The target is a GNAT family N-acetyltransferase from Actinomycetes. The site of interest is a largely helical surface with adjoining loops, and the binder is a nanobody.

Target sequence: MSAPTVTRLVEADWRAFAALRLRALDDTLGTEDRQYREELAFTASQWRRRLRAHTQFALLDGEDLVGLIGAQRQTVETVYLYSLWLEPQVRGRGLGHDLVSAAVDWACTQGARVVTLRVESGNAAARGIYRRLGFDVVAGEPATDDAAHESAPREITMSRSLG

Starting nanobody: QVQLQESGGGLVQAGGSLRLSCATSTHNIRIHTAAWFRQAPGKEREFVAVLKWKSGSADYANSVKNRFTISRDNAKNTVYLQMNSLKPEDTAVYYCAAIVLEFNGGTSQQLMNWGQGTQVTVSS

Modelled complex:
Amino acid sequence: MSAPTVTRLVEADWRAFAALRLRALDDTLGTEDRQYREELAFTASQWRRRLRAHTQFALLDGEDLVGLIGAQRQTVETVYLYSLWLEPQVRGRGLGHDLVSAAVDWACTQGARVVTLRVESGNAAARGIYRRLGFDVVAGEPATDDAAHESAPREITMSRSLG
Amino acid sequence: QVQLQESGGGLVQAGGSLRLSCATSTHNIRIHTAAWFRQAPGKEREFVAVLKWKSGSADYANSVKNRFTISRDNAKNTVYLQMNSLKPEDTAVYYCAAIVLEFNGGTSQQLMNWGQGTQVTVSS
Repeated sequence: MSAPTVTRLVEADWRAFAALRLRALDDTLGTEDRQYREELAFTASQWRRRLRAHTQFALLDGEDLVGLIGAQRQTVETVYLYSLWLEPQVRGRGLGHDLVSAAVDWACTQGARVVTLRVESGNAAARGIYRRLGFDVVAGEPATDDAAHESAPREITMSRSLG
Repeated sequence: QVQLQESGGGLVQAGGSLRLSCATSTHNIRIHTAAWFRQAPGKEREFVAVLKWKSGSADYANSVKNRFTISRDNAKNTVYLQMNSLKPEDTAVYYCAAIVLEFNGGTSQQLMNWGQGTQVTVSS
């Protein structure tokens, strides 16, 4: 079988994107989550609009889409990455690295100088992928204290300079 | 492409019951998730219930919890919505939707189009 590859989704892929995005939301947030239920109700037009407005990369394993990452230009210099997700059965194989790399490469082609993202402090797997790809915790990012022994789940900002 | 067909709607008095069905057009698919939505005149489409096919787990909008039950028949690739203790507020067109895996056509997953819908009218 061929190795998994990363592909950029286009508007015509809206059905596959919707299915993949909804599985990611269900896996991370659950079917009781308001965002899951709202997106489950999206029409074809709404899904197509999402793909026109945001850049999405998917991981293709054979004919199956098994991973996703979104990218959005926030300013002329900054691209924001969000919603990195892999099917549980394909985790631990370095494939998240491939998704993030593709999004960073895209940001470079767009002339961005910085790529940013937010990640839950307790998501060691994602933070490890980002760290290996040259992302660092943003200096001055408030943590309740630098010893995270008492904190509730919280998001932190990481960034990478493309210079 | 898989098609969905709802049936079982109609007119019922408040307090009554109806059972909706949503059948698929083919058996060469695997359903991952099935759902029901509804839309009353002048309102946006509203989530009603969702069922994860493999586990059988279900979840419901608060407005229908304990009155409606989503279920499935694996042999028929059919999803159902049992609606009990119906209220006039439940009057709407009910639509089914599903996330499926198709083996033909090269796409591993799709969100099916909404079906045509079936009218449920609850009179006082």

On the target, helical residues between W14 and D26 and between Y36 and A41 form much of the site, while loops contribute residues such as T31, E32, F42 and E63. Numbering runs sequentially along each chain and follows no antibody scheme. All structures and binding effects described here come from computational prediction, and none has been measured. Each mutant is built from, and compared with, the best design so far, which we call the template.

We begin with S108Q, in the binder's CDR3, and the mutant ranks better than the starting design. Serine only grazes target E63 and D64, and the longer glutamine only grazes D64, so the contacts do not explain the gain. This mutant becomes the template.

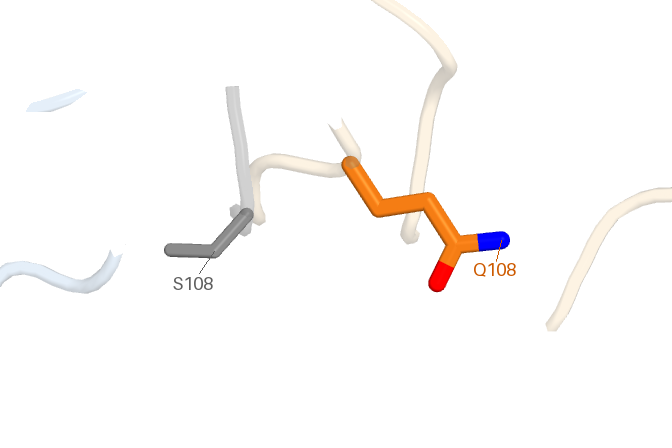
Close-up of S108Q, with the old side chain in gray laid onto the new pose and the new one in orange; target residues, otherwise blue, are too distant to be drawn. Here and below, any dashes link polar atoms that lie close in one sampled model; a bond that most other predictions lack is treated as absent in the text.

With D59Y, in CDR2, predicted affinity falls sharply. The aspartate hydrogen-bonds to target T31 and lies against target E32, despite their shared negative charge. Tyrosine removes that repulsion and rests against E32 and R37, but the bond to T31 disappears, as does the one from the backbone of binder Y60 to target R37. These hydrogen bonds appear to be worth more than relief from the like charge. The template keeps D59.

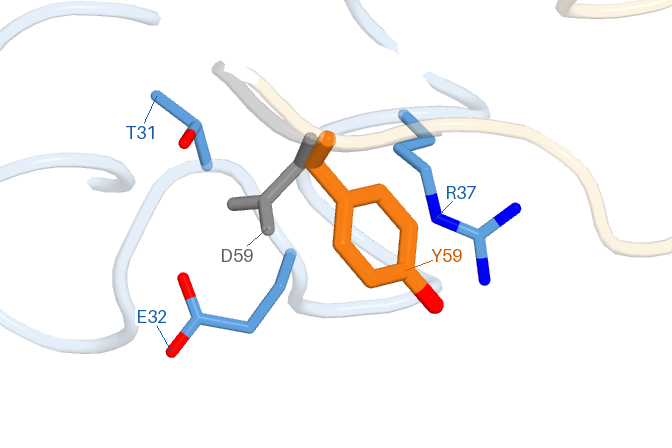
The binder's D59Y change beside target T31, E32 and R37.

Combining D59Y with the CDR3 change L111R gives a mutant that ranks far worse than the template. It cannot be placed reliably on the target, so there are no new contacts to read. Binder L111 normally sits against target R15 and A16, and an arginine there could be repelled by R15. Since D59Y is already very damaging alone, the drop cannot be pinned on L111R. Neither change is kept.

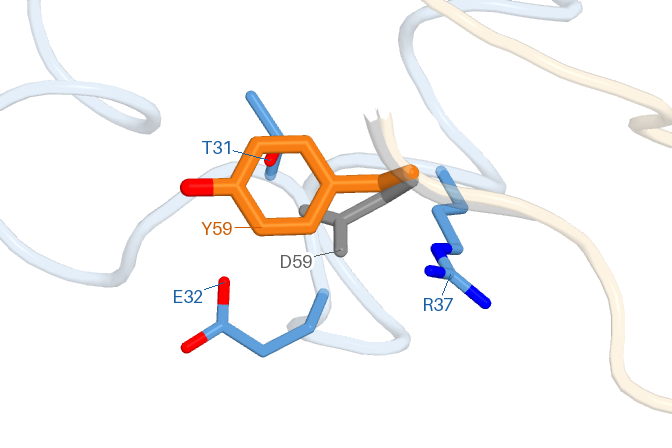
D59Y in the double mutant, laid onto the template's pose, with target T31, E32 and R37.

The CDR3 mutant I99A is expected to be a much weaker binder. In the template, isoleucine covers A19 and L22, a nonpolar patch on a target helix. Alanine offers only a methyl group, probably too little to reach the patch, and the binding geometry becomes uncertain. I99 stays.

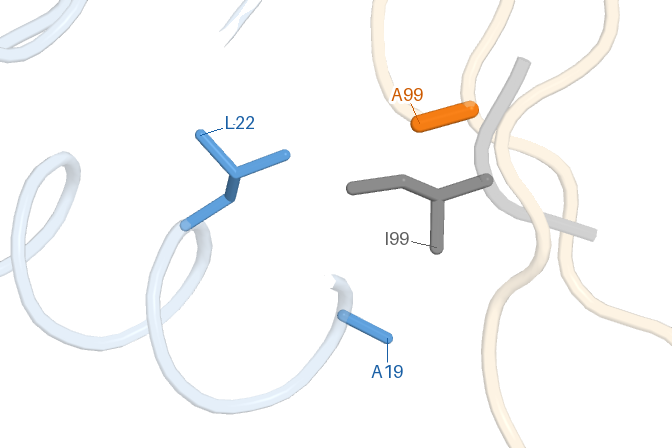
The I99A change, shown with target A19 and L22.

Returning to CDR2, D59F is expected to hurt badly. Like tyrosine, phenylalanine lies against target E32 and R37 without bonding to T31. Binder A35, F47 and V50 also lose contact with target L40, and new contacts from binder K52, M112 and W114 evidently do not compensate. Both aromatic residues fare poorly, which suggests that the trouble is a large ring replacing a short hydrogen-bonding group. The change is discarded.

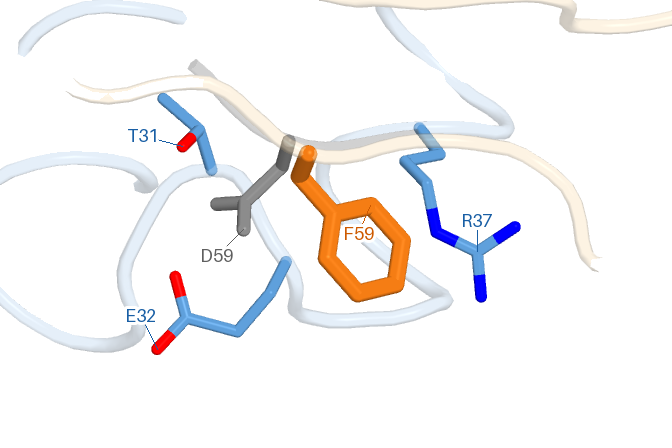
The D59F change among target T31, E32 and R37.

I99G, in CDR3, ranks far worse than the template. Glycine has no side chain to set against target A19 and L22, it makes the backbone more flexible, and no dependable pose emerges. Taken together with the alanine mutant, this points to a need for nonpolar bulk here, and isoleucine is retained.

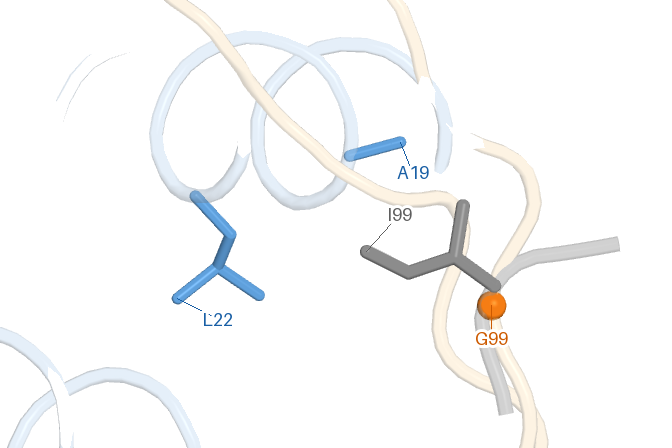
I99G laid onto the template's pose, with target A19 and L22.

Predicted affinity rises with Q110W, further along CDR3. Both glutamine and tryptophan lean on target R23, so the partner is the same. The broad indole ring plausibly gives the arginine more surface to lie against, and aromatic faces interact favorably with positive charges. The template now carries S108Q and Q110W.

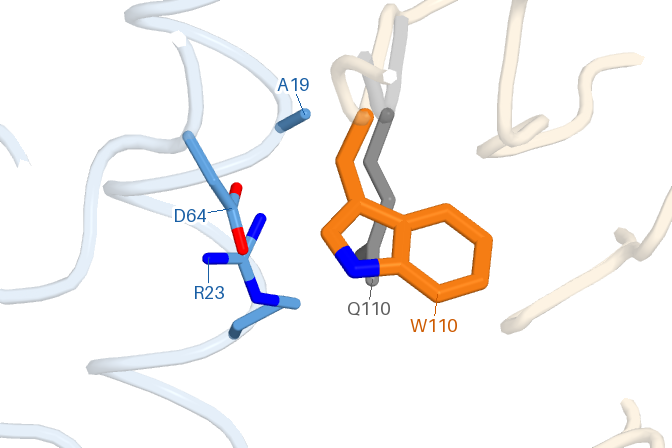
The Q110W change near target A19, R23 and D64.

A mutant with V50F in CDR2 and T107D in CDR3 is expected to be a far weaker binder. In the template, V50 fits against target T31 and L40, and T107 touches target E63, whereas the mutant has no trustworthy placement. Phenylalanine may overfill the valine's space, and aspartate may be repelled by E63, but this pair cannot tell us which matters. Both changes are dropped.

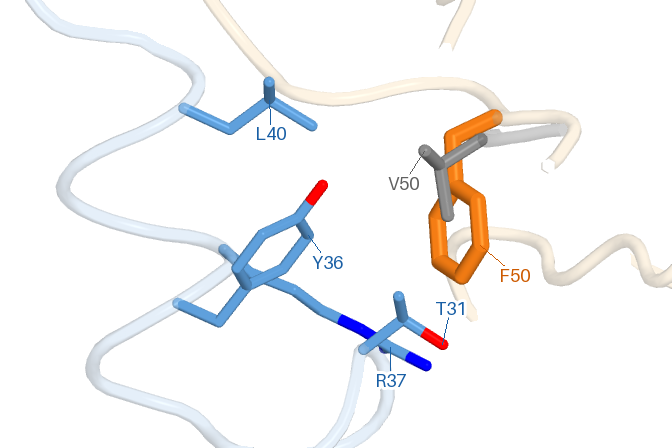
The V50F change with target T31, Y36, R37 and L40.

Pairing V50I with the CDR3 change E102Y leaves predicted affinity about where it was. Isoleucine keeps the contact with target T31 but trades L40 for Y36. Tyrosine gives up the salt bridge from binder E102 to target R15 and finds no lasting partner. Among other shifts, binder D59 gains a salt bridge to target R37, while binder H32 leaves target R23. Gains and losses may cancel, so neither change can be called neutral by itself. The template stands.

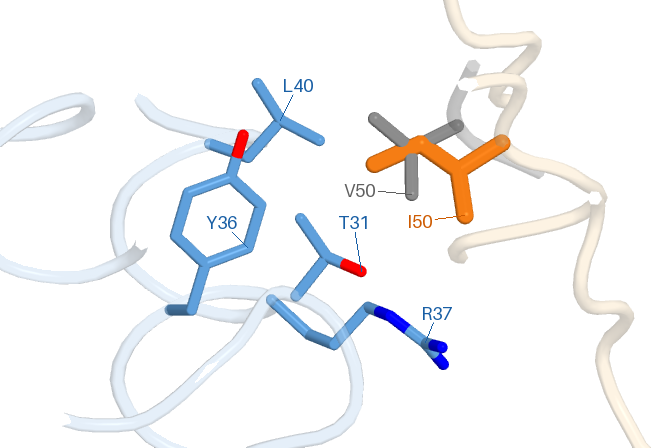
The V50I change with target T31, Y36, R37 and L40.

A35S, in CDR1, ranks far worse. The alanine methyl rests on target L40, whereas serine hardly reaches it. Binder F37, F47 and V50 also gather around this leucine, so the hydroxyl enters a greasy environment, where it would probably shed water without finding a good partner. Alanine is kept.

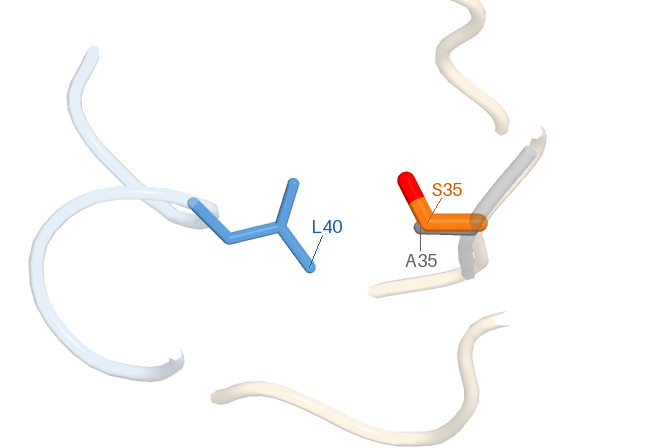
The A35S change beside target L40.

The CDR3 change T107L is expected neither to help nor to hurt appreciably. Threonine and leucine both touch target E63, and a larger nonpolar side chain presumably has little to gain from a charged loop residue. The template retains threonine.

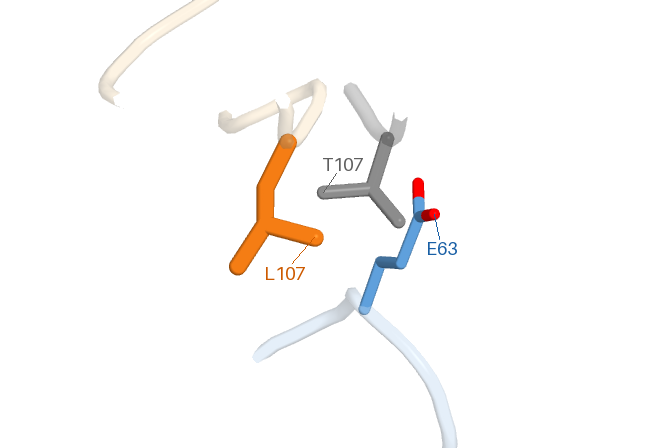
The T107L change beside target E63.

Together, D59T in CDR2 and M112F in CDR3 are expected to make a stronger binder. Threonine preserves the hydrogen bond to target T31 and the contact with E32, adds a hydrogen bond to R37, and removes the like charge. Phenylalanine, as methionine did, lies on target A18 and L22 while its backbone hydrogen-bonds to R15. Nearby, binder W114 exchanges target W14 and W47 for contact with A41 and a hydrogen bond to the F42 backbone, and binder A35 loses touch with target L40. The threonine offers an attractive explanation, but neither change is tested alone, so the credit belongs to the pair. Both enter the template.

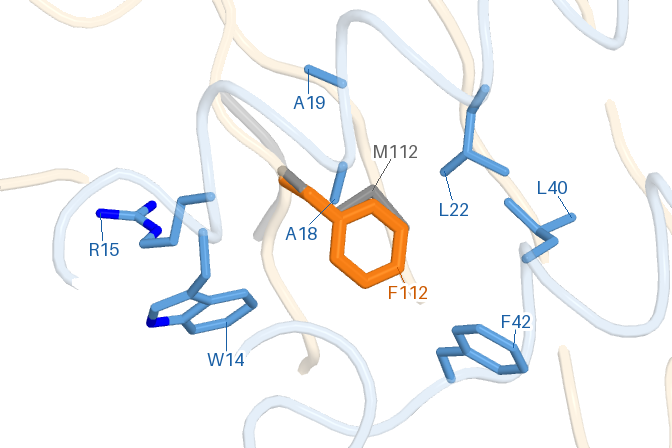
The M112F change among target W14, R15, A18, A19, L22, L40 and F42.

On this template, T59S ranks about the same. Serine reproduces threonine's hydrogen bonds to target T31 and R37 and its contact with E32. We can infer that the hydroxyl does the work and the methyl adds little. T59 remains.

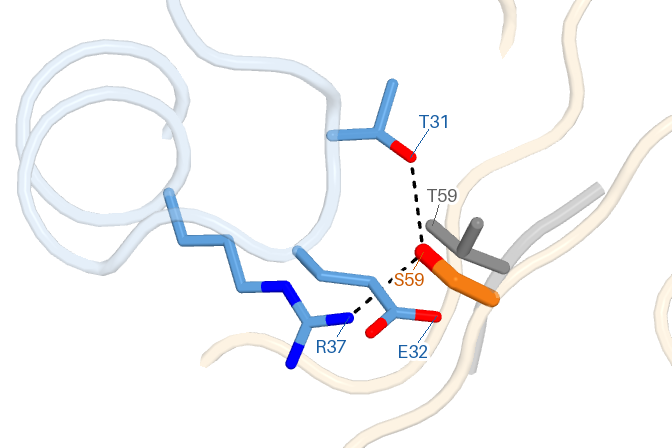
The T59S change with target T31, E32 and R37.

With F112H, predicted affinity falls steeply. The backbone hydrogen bonds to target R15 survive, and histidine touches R15 and A18, but the contact with L22 is gone. Methionine and phenylalanine both reach that leucine, so the smaller, more polar ring seems a poor match for this nonpolar surface. The template keeps F112.

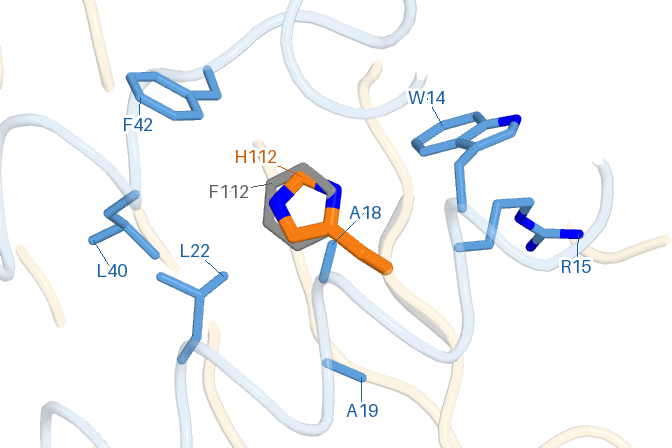
The F112H change among target W14, R15, A18, A19, L22, L40 and F42.

K52R, in CDR2, leaves the ranking essentially unchanged. Lysine forms a salt bridge with target D26 and also packs against D26 and T31, while arginine keeps only the salt bridge. The shared positive charge may matter more than the shape. The change is not adopted.

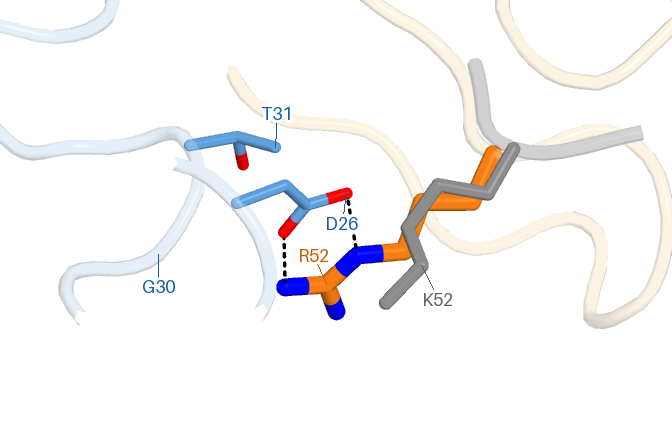
The K52R change near target D26, G30 and T31.

The best design overall carries D59T, S108Q, Q110W and M112F. It ranks far better than the starting nanobody, and its interface is predicted with confidence.

Final sequence: QVQLQESGGGLVQAGGSLRLSCATSTHNIRIHTAAWFRQAPGKEREFVAVLKWKSGSATYANSVKNRFTISRDNAKNTVYLQMNSLKPEDTAVYYCAAIVLEFNGGTQQWLFNWGQGTQVTVSS

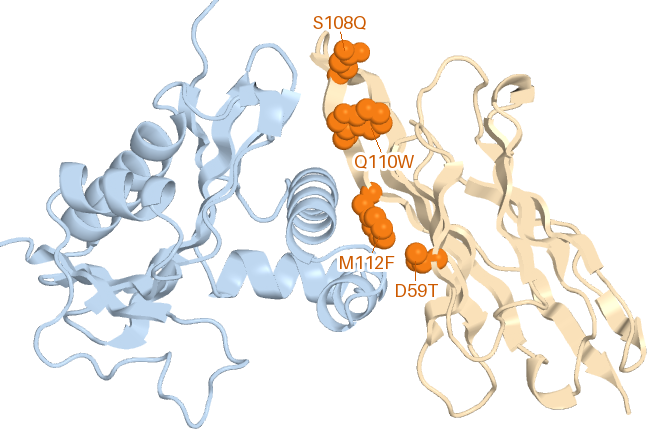
The whole final complex, with the target in pale blue, the binder in pale orange, and side chains that differ from the start as orange spheres.

Against this target, the predictions favor a binder that covers the nonpolar faces of the helices. Binder I99 and F112 lie over target A18, A19 and L22, and both positions appear to need a substantial hydrophobic side chain. Binder F37, F47 and V50 surround target L40, with W114 beside A41, and position 35 does better with alanine than with serine.

Polar contacts complete the interface. Binder position 59 suits a short side chain that hydrogen-bonds to target T31, and threonine or serine engages R37 as well. Position 52 can meet target D26 with either lysine or arginine. Target R15 is held by binder E102, N113 and the backbone of F112, with L111 alongside, while target R23 favors tryptophan over glutamine at binder position 110. Glutamine is preferred to serine at 108, where it touches target E63 in the final design, although the reason is unclear.

The predictions argue against aromatic rings at binder position 59, very small residues at 99, and the polar replacements tried at 35 and 112. V50F, T107D and L111R also deserve caution, though each appears only in a double mutant.